An aspartate stands out on this face of 2-amino-4-hydroxy-6-hydroxymethyldihydropteridine pyrophosphokinase, a folate-pathway enzyme, here from Bacteroidales. Its negative charge sits on a helix between a largely nonpolar patch and an exposed strand edge. A 67-residue minibinder lays its first helix on the patch and pairs its second strand with that edge. All structures and binding effects here come from computation, not experiment.

Target sequence: MSHYILSIGSNTPDKAGKMAEALQWLDREFGQITVSGIYATKAWSGNAPDYFNMVACVQSSLSAEEMNLKAKEFERSLGRTPQSKNNGSVPMDVDVVISDGTILRPEEYSRPYFTHGLSLIKQM

Starting binder: MKKIEAKFDLKLNIEQLVELLKDVGRLKEKHKDGSLKVEMVIKKIPGSDYYKVNMIIEIFLDEEEQQ

Structure prediction before any mutation:
């Protein structure tokens, strides 16, 4: 069993619903879950819509590669397509940032939208 | 400026939690001016269908508007 810390985000008009679907996905796929609530962040590019973000800690026997594939499958199920990418529209983004204390995505790890959510779940 | 703070400890199933998250999202969209802050941490209770939710709501009031 490994602990994974996931960064989850959406910037579409229905982003509150998308984040709720992500919570349902976590509930279906994992038995032990700690997650922040949603918080808003500005898109870095300035022209893209604002995001809702949340950070989750989950336990899984999957490898980091298998976790990444599971996350990508979920993204596709919520409508991530080449067209949405081209428009700066992100209906769902799930990144596997940390595995048992190992930083898998150093750039993501340093971003304010991730560090905020990480601090929320660590207080508990 | 005055701050009102309320803290909640809730026990919710997934359907209730989903609706809470949607409601919080709608509130955040309505109150982008910083007058309302909602933070929460959500933890699955082991071996149950329920989540423990710790939530803090902060409301920031302008004293000048109350006269």
């Amino acid at each position: 069993m490994s602990h994974y810390i996931l960064s989850i985000g959406s910037n579409t008009p229905d982003k509150a619903g998308k984040m709720a679907e992500a919570l349902q996905w976590l509930d279906r796929e994992f038995g032990q879950i700690t997650v922040s609530g949603i918080y808003a962040t500005k898109a870095w590019s300035g022209n893209a819509p604002d995001y809702f973000n949340m950070v989750a800690c989950v336990q899984s026997s999957l490898s980091a590669e298998e976790m990444n594939l599971k996350a990508k499958e979920f993204e596709r199920s919520l409508g991530r397509t080449p067209q949405s990418k081209n428009n700066g529209s992100v209906p769902m983004d799930v990144d596997v940032v940390i595995s048992d204390g190992t930083i898998l995505r150093p750039e993501e790890y340093s971003r304010p939208y991730f560090t905020h959510g990480l601090s929320l779940i660590k207080q508990m | 400026m005055k701050k009102i703070e309320a803290k909640f400890d809730l026990k919710l199933n997934i359907e209730q939690l989903v609706e809470l998250l949607k409601d919080v999202g709608r509130l955040k969209e309505k109150h982008k001016d910083g007058s309302l802050k909602v933070e929460m941490v959500i933890k699955k209770i082991p071996g149950s269908d329920y989540y423990k939710v710790n939530m803090i709501i902060e409301i920031f009031l302008d004293e000048e508007e109350q006269q």

Each variant is made from, and compared with, the best design so far. Replaced residues always belong to the binder.

## Variant 1

Q: Val18 rests on target Gln24, Lys28 lies against target Ile38 and Phe52, and Ile57, on the third strand, makes no lasting contact. Val18 to Ile, Lys28 to Ile and Ile57 to Leu: keep or toss?

A: Either; predicted binding is about the same, so the starting design stays. Both new isoleucines inherit the old partners, and Leu57 remains off the interface. Contacts added elsewhere, with target Leu120 and Ile33, bring no evident gain.

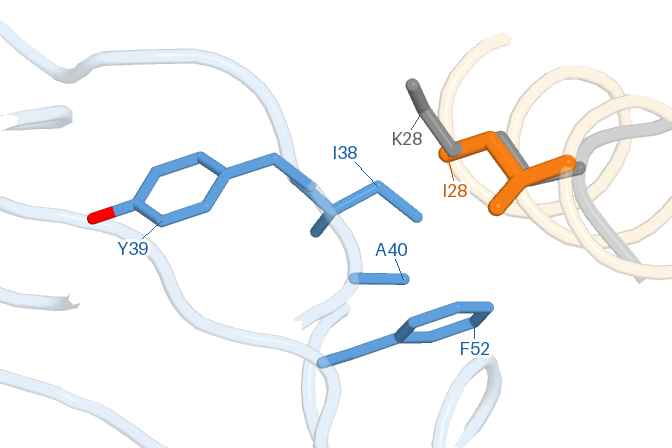
Lys28 to Ile beside target Ile38, Tyr39, Ala40 and Phe52, with the old side chain gray, the new one orange and the target blue. Only one of the repeated predictions is pictured each time, with dashes for its possible hydrogen bonds; the text goes by what most predictions agree on, which may be fewer bonds.

## Variant 2

Q: Helix residue Ile14 touches target Leu23 and Asp27. Does Ile14 to Leu improve binding?

A: No, it is predicted to be roughly neutral and is not adopted. Leucine keeps only the Asp27 contact, but its similar size and nonpolar character probably make it an adequate substitute.

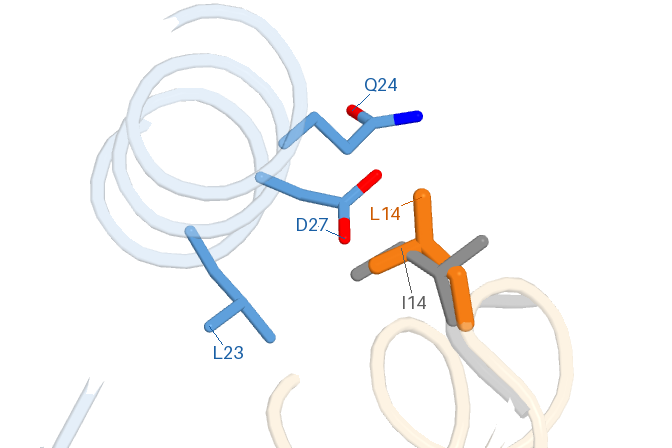
Ile14 to Leu near target Leu23, Gln24 and Asp27.

## Variant 3

Q: Glu39, on the second strand, grazes target His116 and Leu120. Any binding benefit from Glu39 to Asp?

A: No benefit and no harm are predicted, and Glu39 stays. The shorter acid only brushes Leu120, and there was probably little to lose.

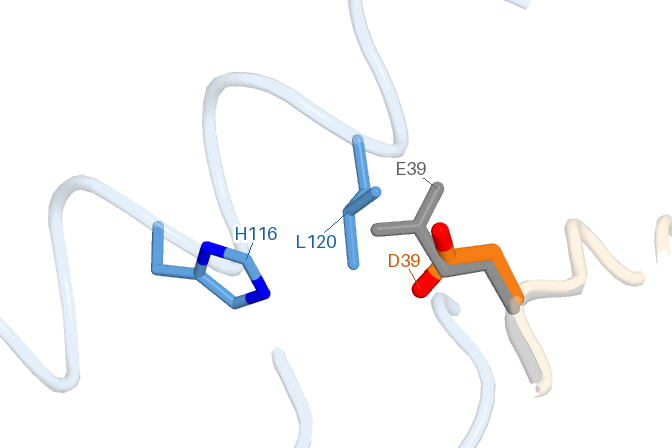
Glu39 to Asp near target His116 and Leu120.

## Variant 4

Q: Ile14 touches target Leu23 and Asp27. On the second strand, Val41 meets target Leu120 and Met124, while Lys44 forms a salt bridge with Asp27 and a backbone hydrogen bond with target Ile33. Do Ile14 to Phe, Val41 to Gly and Lys44 to Phe together improve or worsen binding?

A: They greatly worsen predicted binding and are discarded. The binder sits differently, and none of the three positions holds a steady contact. Losing the charge pair or adding bulky rings could be responsible.

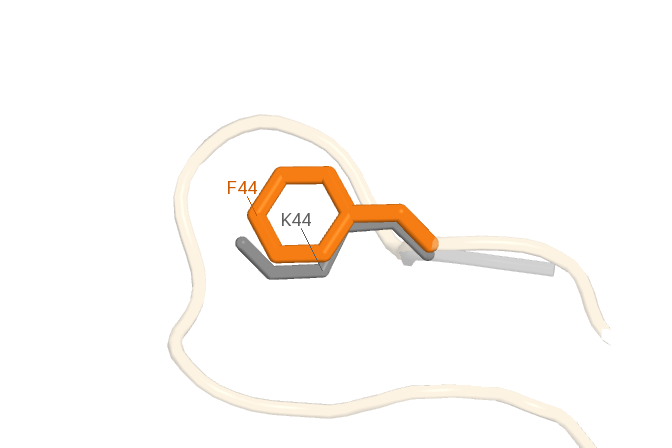
Lys44 to Phe, with the old binder laid onto the new pose and no target residue close enough to draw.

## Variant 5

Q: Val41 lies against target Leu120 and Met124. What is the binding consequence of Val41 to Gly alone?

A: Improvement, as predicted, making this the best design so far. Glycine only skims target Val35 and Met124, so added contact cannot explain it. Removing a branched side chain may let the paired strands settle more comfortably.

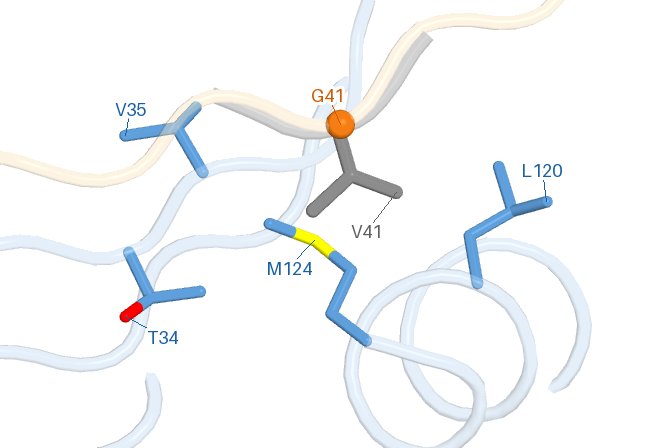
Val41 to Gly among target Thr34, Val35, Leu120 and Met124.

## Variant 6

Q: Helix residue Val24 touches target Ile38, Lys44 bonds to target Asp27 and Ile33, and loop residue Pro46 grazes target Gln32. Evaluate Val24 to Leu, Lys44 to Ser and Pro46 to His: better binder, worse or equivalent?

A: A worse binder in the model, so it is dropped. Ser44 keeps the backbone bond and adds another hydrogen bond to Ile33, while His46 bonds to Gln32. These apparently fail to offset losing the salt bridge, position 24's hold on Ile38 and binder Leu21's contact with target Met19.

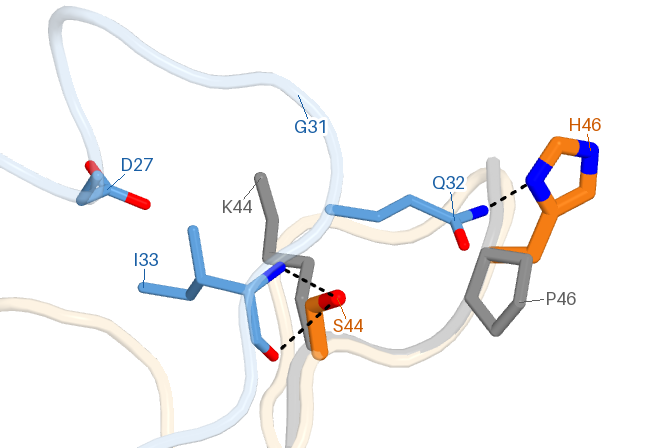
Lys44 to Ser and Pro46 to His near target Asp27, Gln32 and Ile33.

## Variant 7

Q: Helix residue Leu21 nestles among target Met19, Ala20, Leu23 and Ile38. Leu21 to Met: keep or toss?

A: Either; modelled binding hardly changes, and leucine stays. Methionine trades Ala20 for target Met54, suggesting that another nonpolar shape can serve in this hollow.

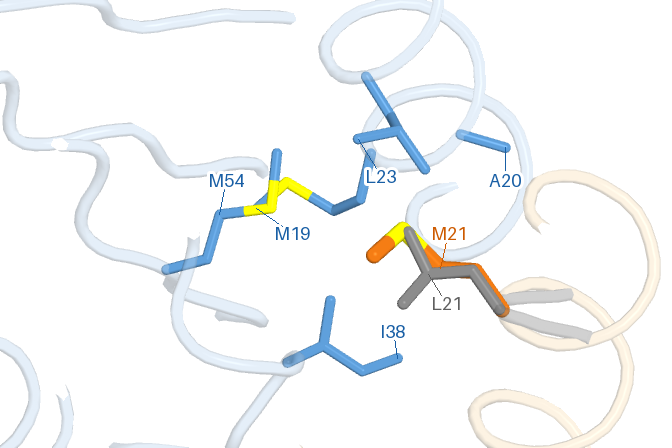
Leu21 to Met among target Met19, Ala20, Leu23, Ile38 and Met54.

## Variant 8

Q: Strand residue Ile42 rests on target Val35, and their backbones are hydrogen-bonded. Does Ile42 to Val improve binding?

A: No, it makes predicted binding much worse and is rejected. Valine keeps both interactions, but binder Met40 loses its backbone bond to target Gly37. The strand pairing may loosen, though the contacts hardly explain so large a drop.

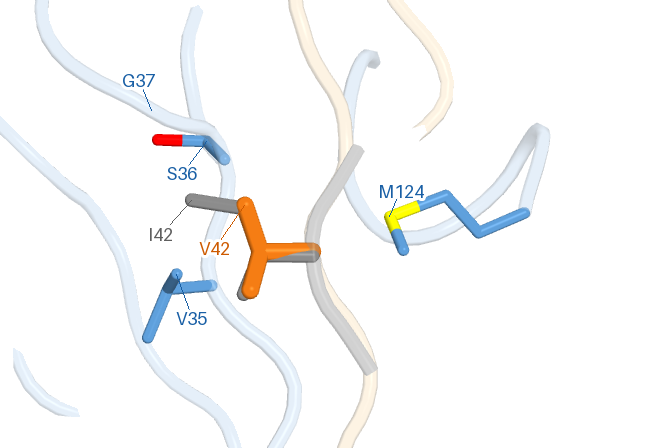
Ile42 to Val beside target Val35, Ser36, Gly37 and Met124.

## Variant 9

Q: On the helix, Gly25 grazes target Ala16, Ile38 and Phe52, while Glu29 pairs with target Lys15 and touches Phe52. Gly41 skims target Val35 and Met124. Any benefit from Gly25 to Val, Glu29 to Val and Gly41 to Ile?

A: None; the set is a large predicted liability and is dropped. Val25 meets Ile38 and Phe52, and Ile41 meets target Thr34, Ile121 and Met124. However, the salt bridge disappears, and binder residues 21, 22 and 24 each lose a contact. Filling both glycine positions may push the binder away.

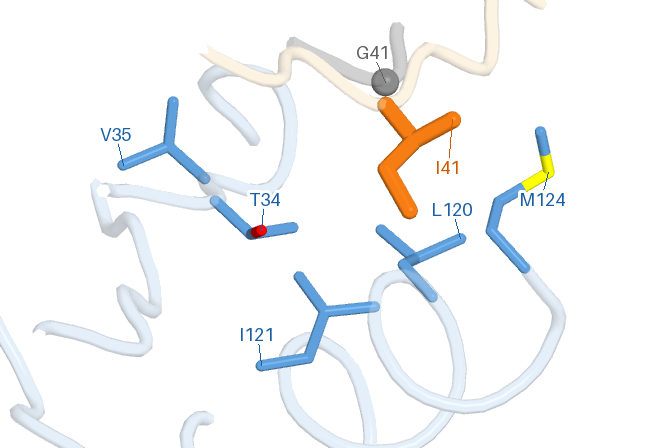
Gly41 to Ile among target Thr34, Val35, Leu120, Ile121 and Met124.

## Variant 10

Q: Helix residue Lys22 touches target Ala20. Lys28 lies on target Ile38 and Phe52 and hydrogen-bonds to the Ile38 backbone. Asn54, on the third strand, now has no steady partner. Do Lys22 to Leu, Lys28 to Leu and Asn54 to Val improve or worsen binding?

A: They improve predicted binding, giving a new best design so far. Leu22 covers target Ala16 and Ala20, Leu28 adds target Tyr39, and Val54 reaches target Met124. Broader nonpolar packing seems to outweigh the lost hydrogen bonds, including Met40's to target Gly37, though no single replacement can be credited.

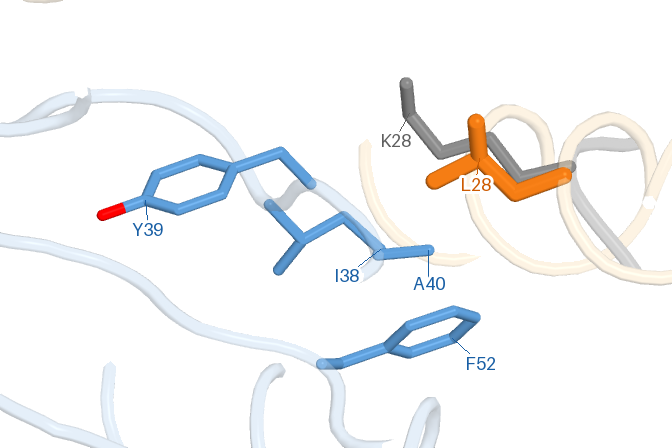
Lys28 to Leu beside target Ile38, Tyr39, Ala40 and Phe52.

## Variant 11

Q: Ile14 touches target Leu23 and Asp27, Ile42 pairs with target Val35, and Val54 meets target Met124. What follows for binding from Ile14 to Leu, Ile42 to Val and Val54 to Asn?

A: Nothing, in the prediction, so the variant is not adopted. Leu14 and Val42 keep the old contacts, while Asn54 only brushes Met124. This hints that the previous gain does not depend on Val54.

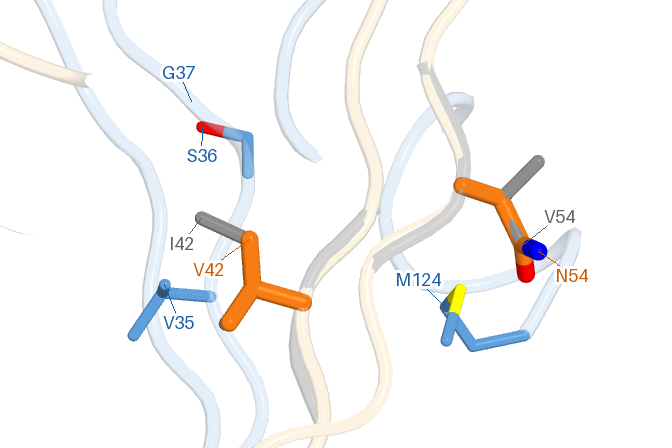
Ile42 to Val and Val54 to Asn near target Val35, Gly37 and Met124.

## Variant 12

Q: Leu21 fills the nonpolar hollow, while Lys44 and third-strand Tyr51 both bond to target Asp27 and contact target Ile33. Evaluate Leu21 to Met, Lys44 to Glu and Tyr51 to Glu: better, worse or equivalent?

A: A far worse binder by prediction, and discarded. It cannot be placed reliably, so its contacts are unknown. Met21 was tolerated earlier, which casts suspicion on the two new acids, likely repelled by Asp27.

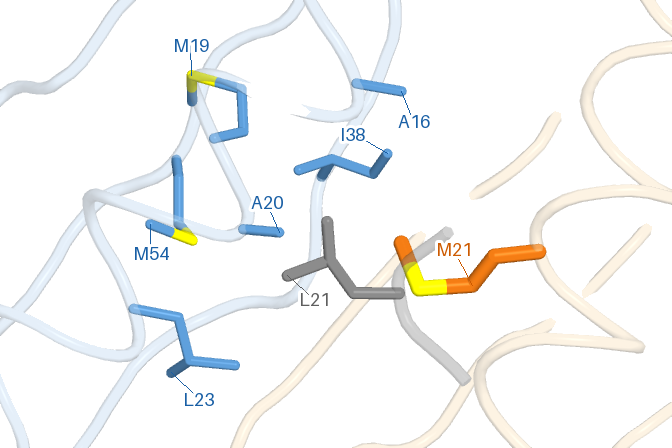
Leu21 to Met, laid onto the earlier design's pose, near target Met19, Ala20, Leu23 and Ile38.

## Variant 13

Q: Ile42 still packs and bonds with target Val35. Ile42 to Val alone, in the current design: keep or toss?

A: Either; predicted binding holds level, and isoleucine stays. Valine keeps its contacts, and this time Met40 regains its bond to target Gly37. The replacement that proved costly in variant 8 is tolerated here, perhaps because the helix now grips better.

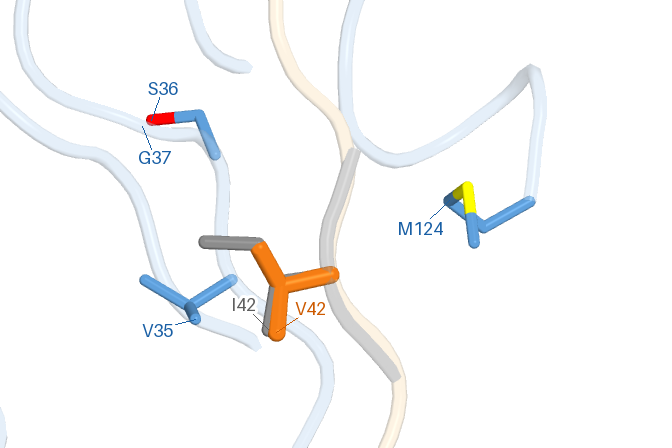
Ile42 to Val beside target Val35, Ser36, Gly37 and Met124.

## Variant 14

Q: Helix residue Glu15 has no lasting target contact. Does Glu15 to Asp improve binding?

A: No, it looks neutral in the model and is not kept. Aspartate preserves the charge and likewise stays off the interface.

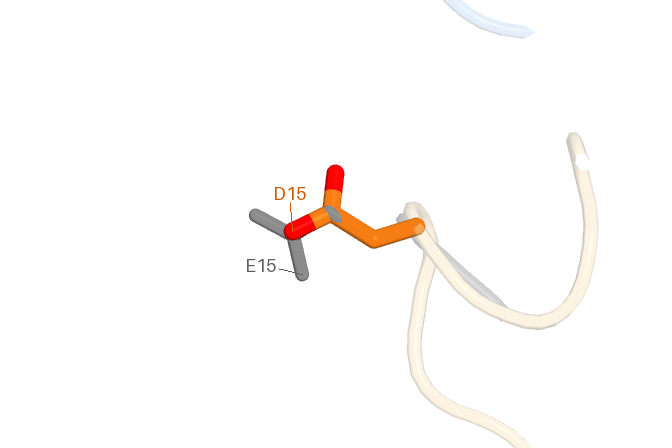
Glu15 to Asp, with no target residue close enough to draw.

## Variant 15

Q: Ile14 touches target Leu23 and Asp27, Leu22 covers target Ala16 and Ala20, and strand residue Met40 rests on target Gly37. Any benefit from Ile14 to His, Leu22 to Lys and Met40 to Gln?

A: None; they are a severe predicted liability and are rejected. Gln40 adds a hydrogen bond to the target's Ile38 backbone, but His14 shifts to target Gln24, Lys22 loses touch, and binder Leu21 loses most of its partners. The more polar face probably unseats the helix.

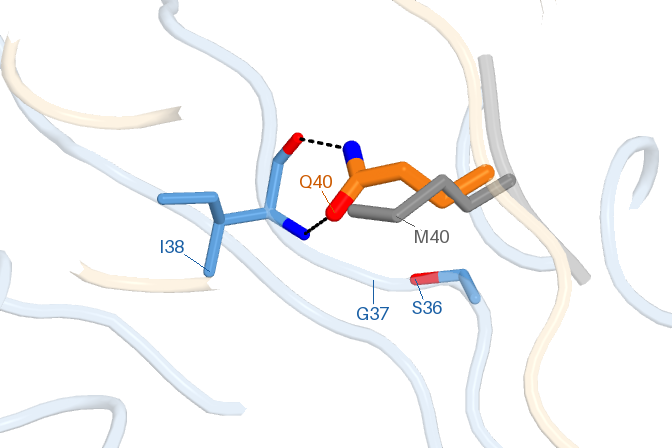
Met40 to Gln beside target Ser36, Gly37 and Ile38.

## Variant 16

Q: Strand residue Lys43 lies on target Thr34 and Met124, Pro46 grazes target Gln32, and Val54 meets Met124. Do Lys43 to His, Pro46 to Asn and Val54 to Ile improve or worsen binding?

A: Neither; predicted binding is similar, and they are not adopted. The old contacts persist, His43 bonds to the Met124 backbone, and binder Glu39 and Ile56 also reach Met124. Extra contact with this last residue of the target chain seems to be worth little.

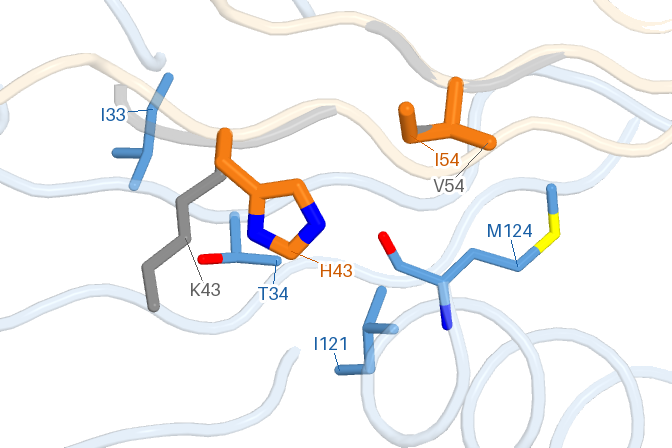
Lys43 to His and Val54 to Ile near target Ile33, Thr34, Ile121 and Met124.

## Variant 17

Q: Leu21 sits among target Met19, Ala20, Leu23 and Ile38. What is the binding consequence of Leu21 to Tyr?

A: None, by prediction, so leucine remains. The ring keeps those partners and adds target Gly37 and Met54, while binder Leu22 loses Ala20. The hollow apparently accepts more bulk without rewarding it.

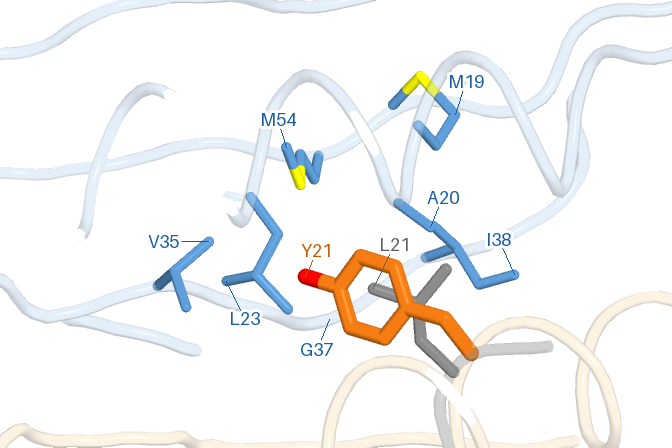
Leu21 to Tyr among target Met19, Ala20, Leu23, Gly37, Ile38 and Met54.

## Variant 18

Q: Leu22 covers target Ala16 and Ala20, Leu28 lies on target Ile38, Tyr39 and Phe52, and Lys44 bonds to target Asp27 and Ile33. Evaluate Leu22 to Val, Leu28 to Gln and Lys44 to Pro: better, worse or equivalent?

A: A much worse predicted binder, with no trustworthy placement, and it is dropped. Proline lacks both lysine's charge and a backbone NH for strand pairing, while the other replacements may weaken helix packing. Their separate effects are unknown.

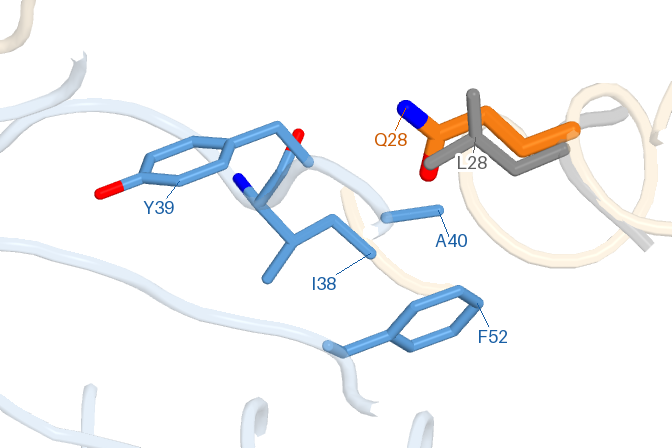
Leu28 to Gln, laid onto the earlier design's pose, near target Ile38, Tyr39, Ala40 and Phe52.

## What the predictions favor

The overall best is variant 10, carrying Val41 to Gly, Lys22 to Leu, Lys28 to Leu and Asn54 to Val. Its interface is confidently modelled, and it is predicted to bind better than the start.

Final binder: MKKIEAKFDLKLNIEQLVELLLDVGRLLEKHKDGSLKVEMGIKKIPGSDYYKVVMIIEIFLDEEEQQ

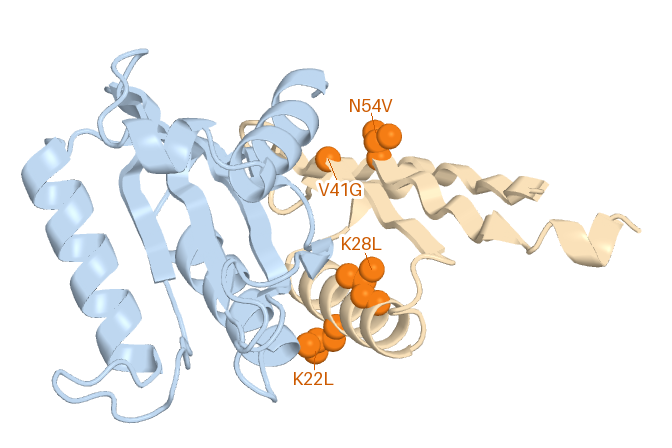
The whole final complex, target pale blue and binder pale orange, with side chains that differ from the start as orange spheres.

The predictions favor a nonpolar helix face: isoleucine or leucine at binder position 14, leucine, methionine or tyrosine at 21 in the hollow by target Met19, Leu23 and Ile38, and leucines, tested as part of a set, at 22 and 28 over target Ala20 and Phe52. Along the strand, they favor backbone pairing with target Ile33 and Val35, glycine at 41, and isoleucine as the safer choice at 42.

They also favor keeping binder Lys44 and Tyr51 against target Asp27, and binder Glu29 against target Lys15. Every variant that replaces one of these fares worse, though always alongside other replacements. The combinations to avoid bring acids near Asp27, proline into the pairing strand, a more polar helix face, or bulk at both Gly25 and Gly41.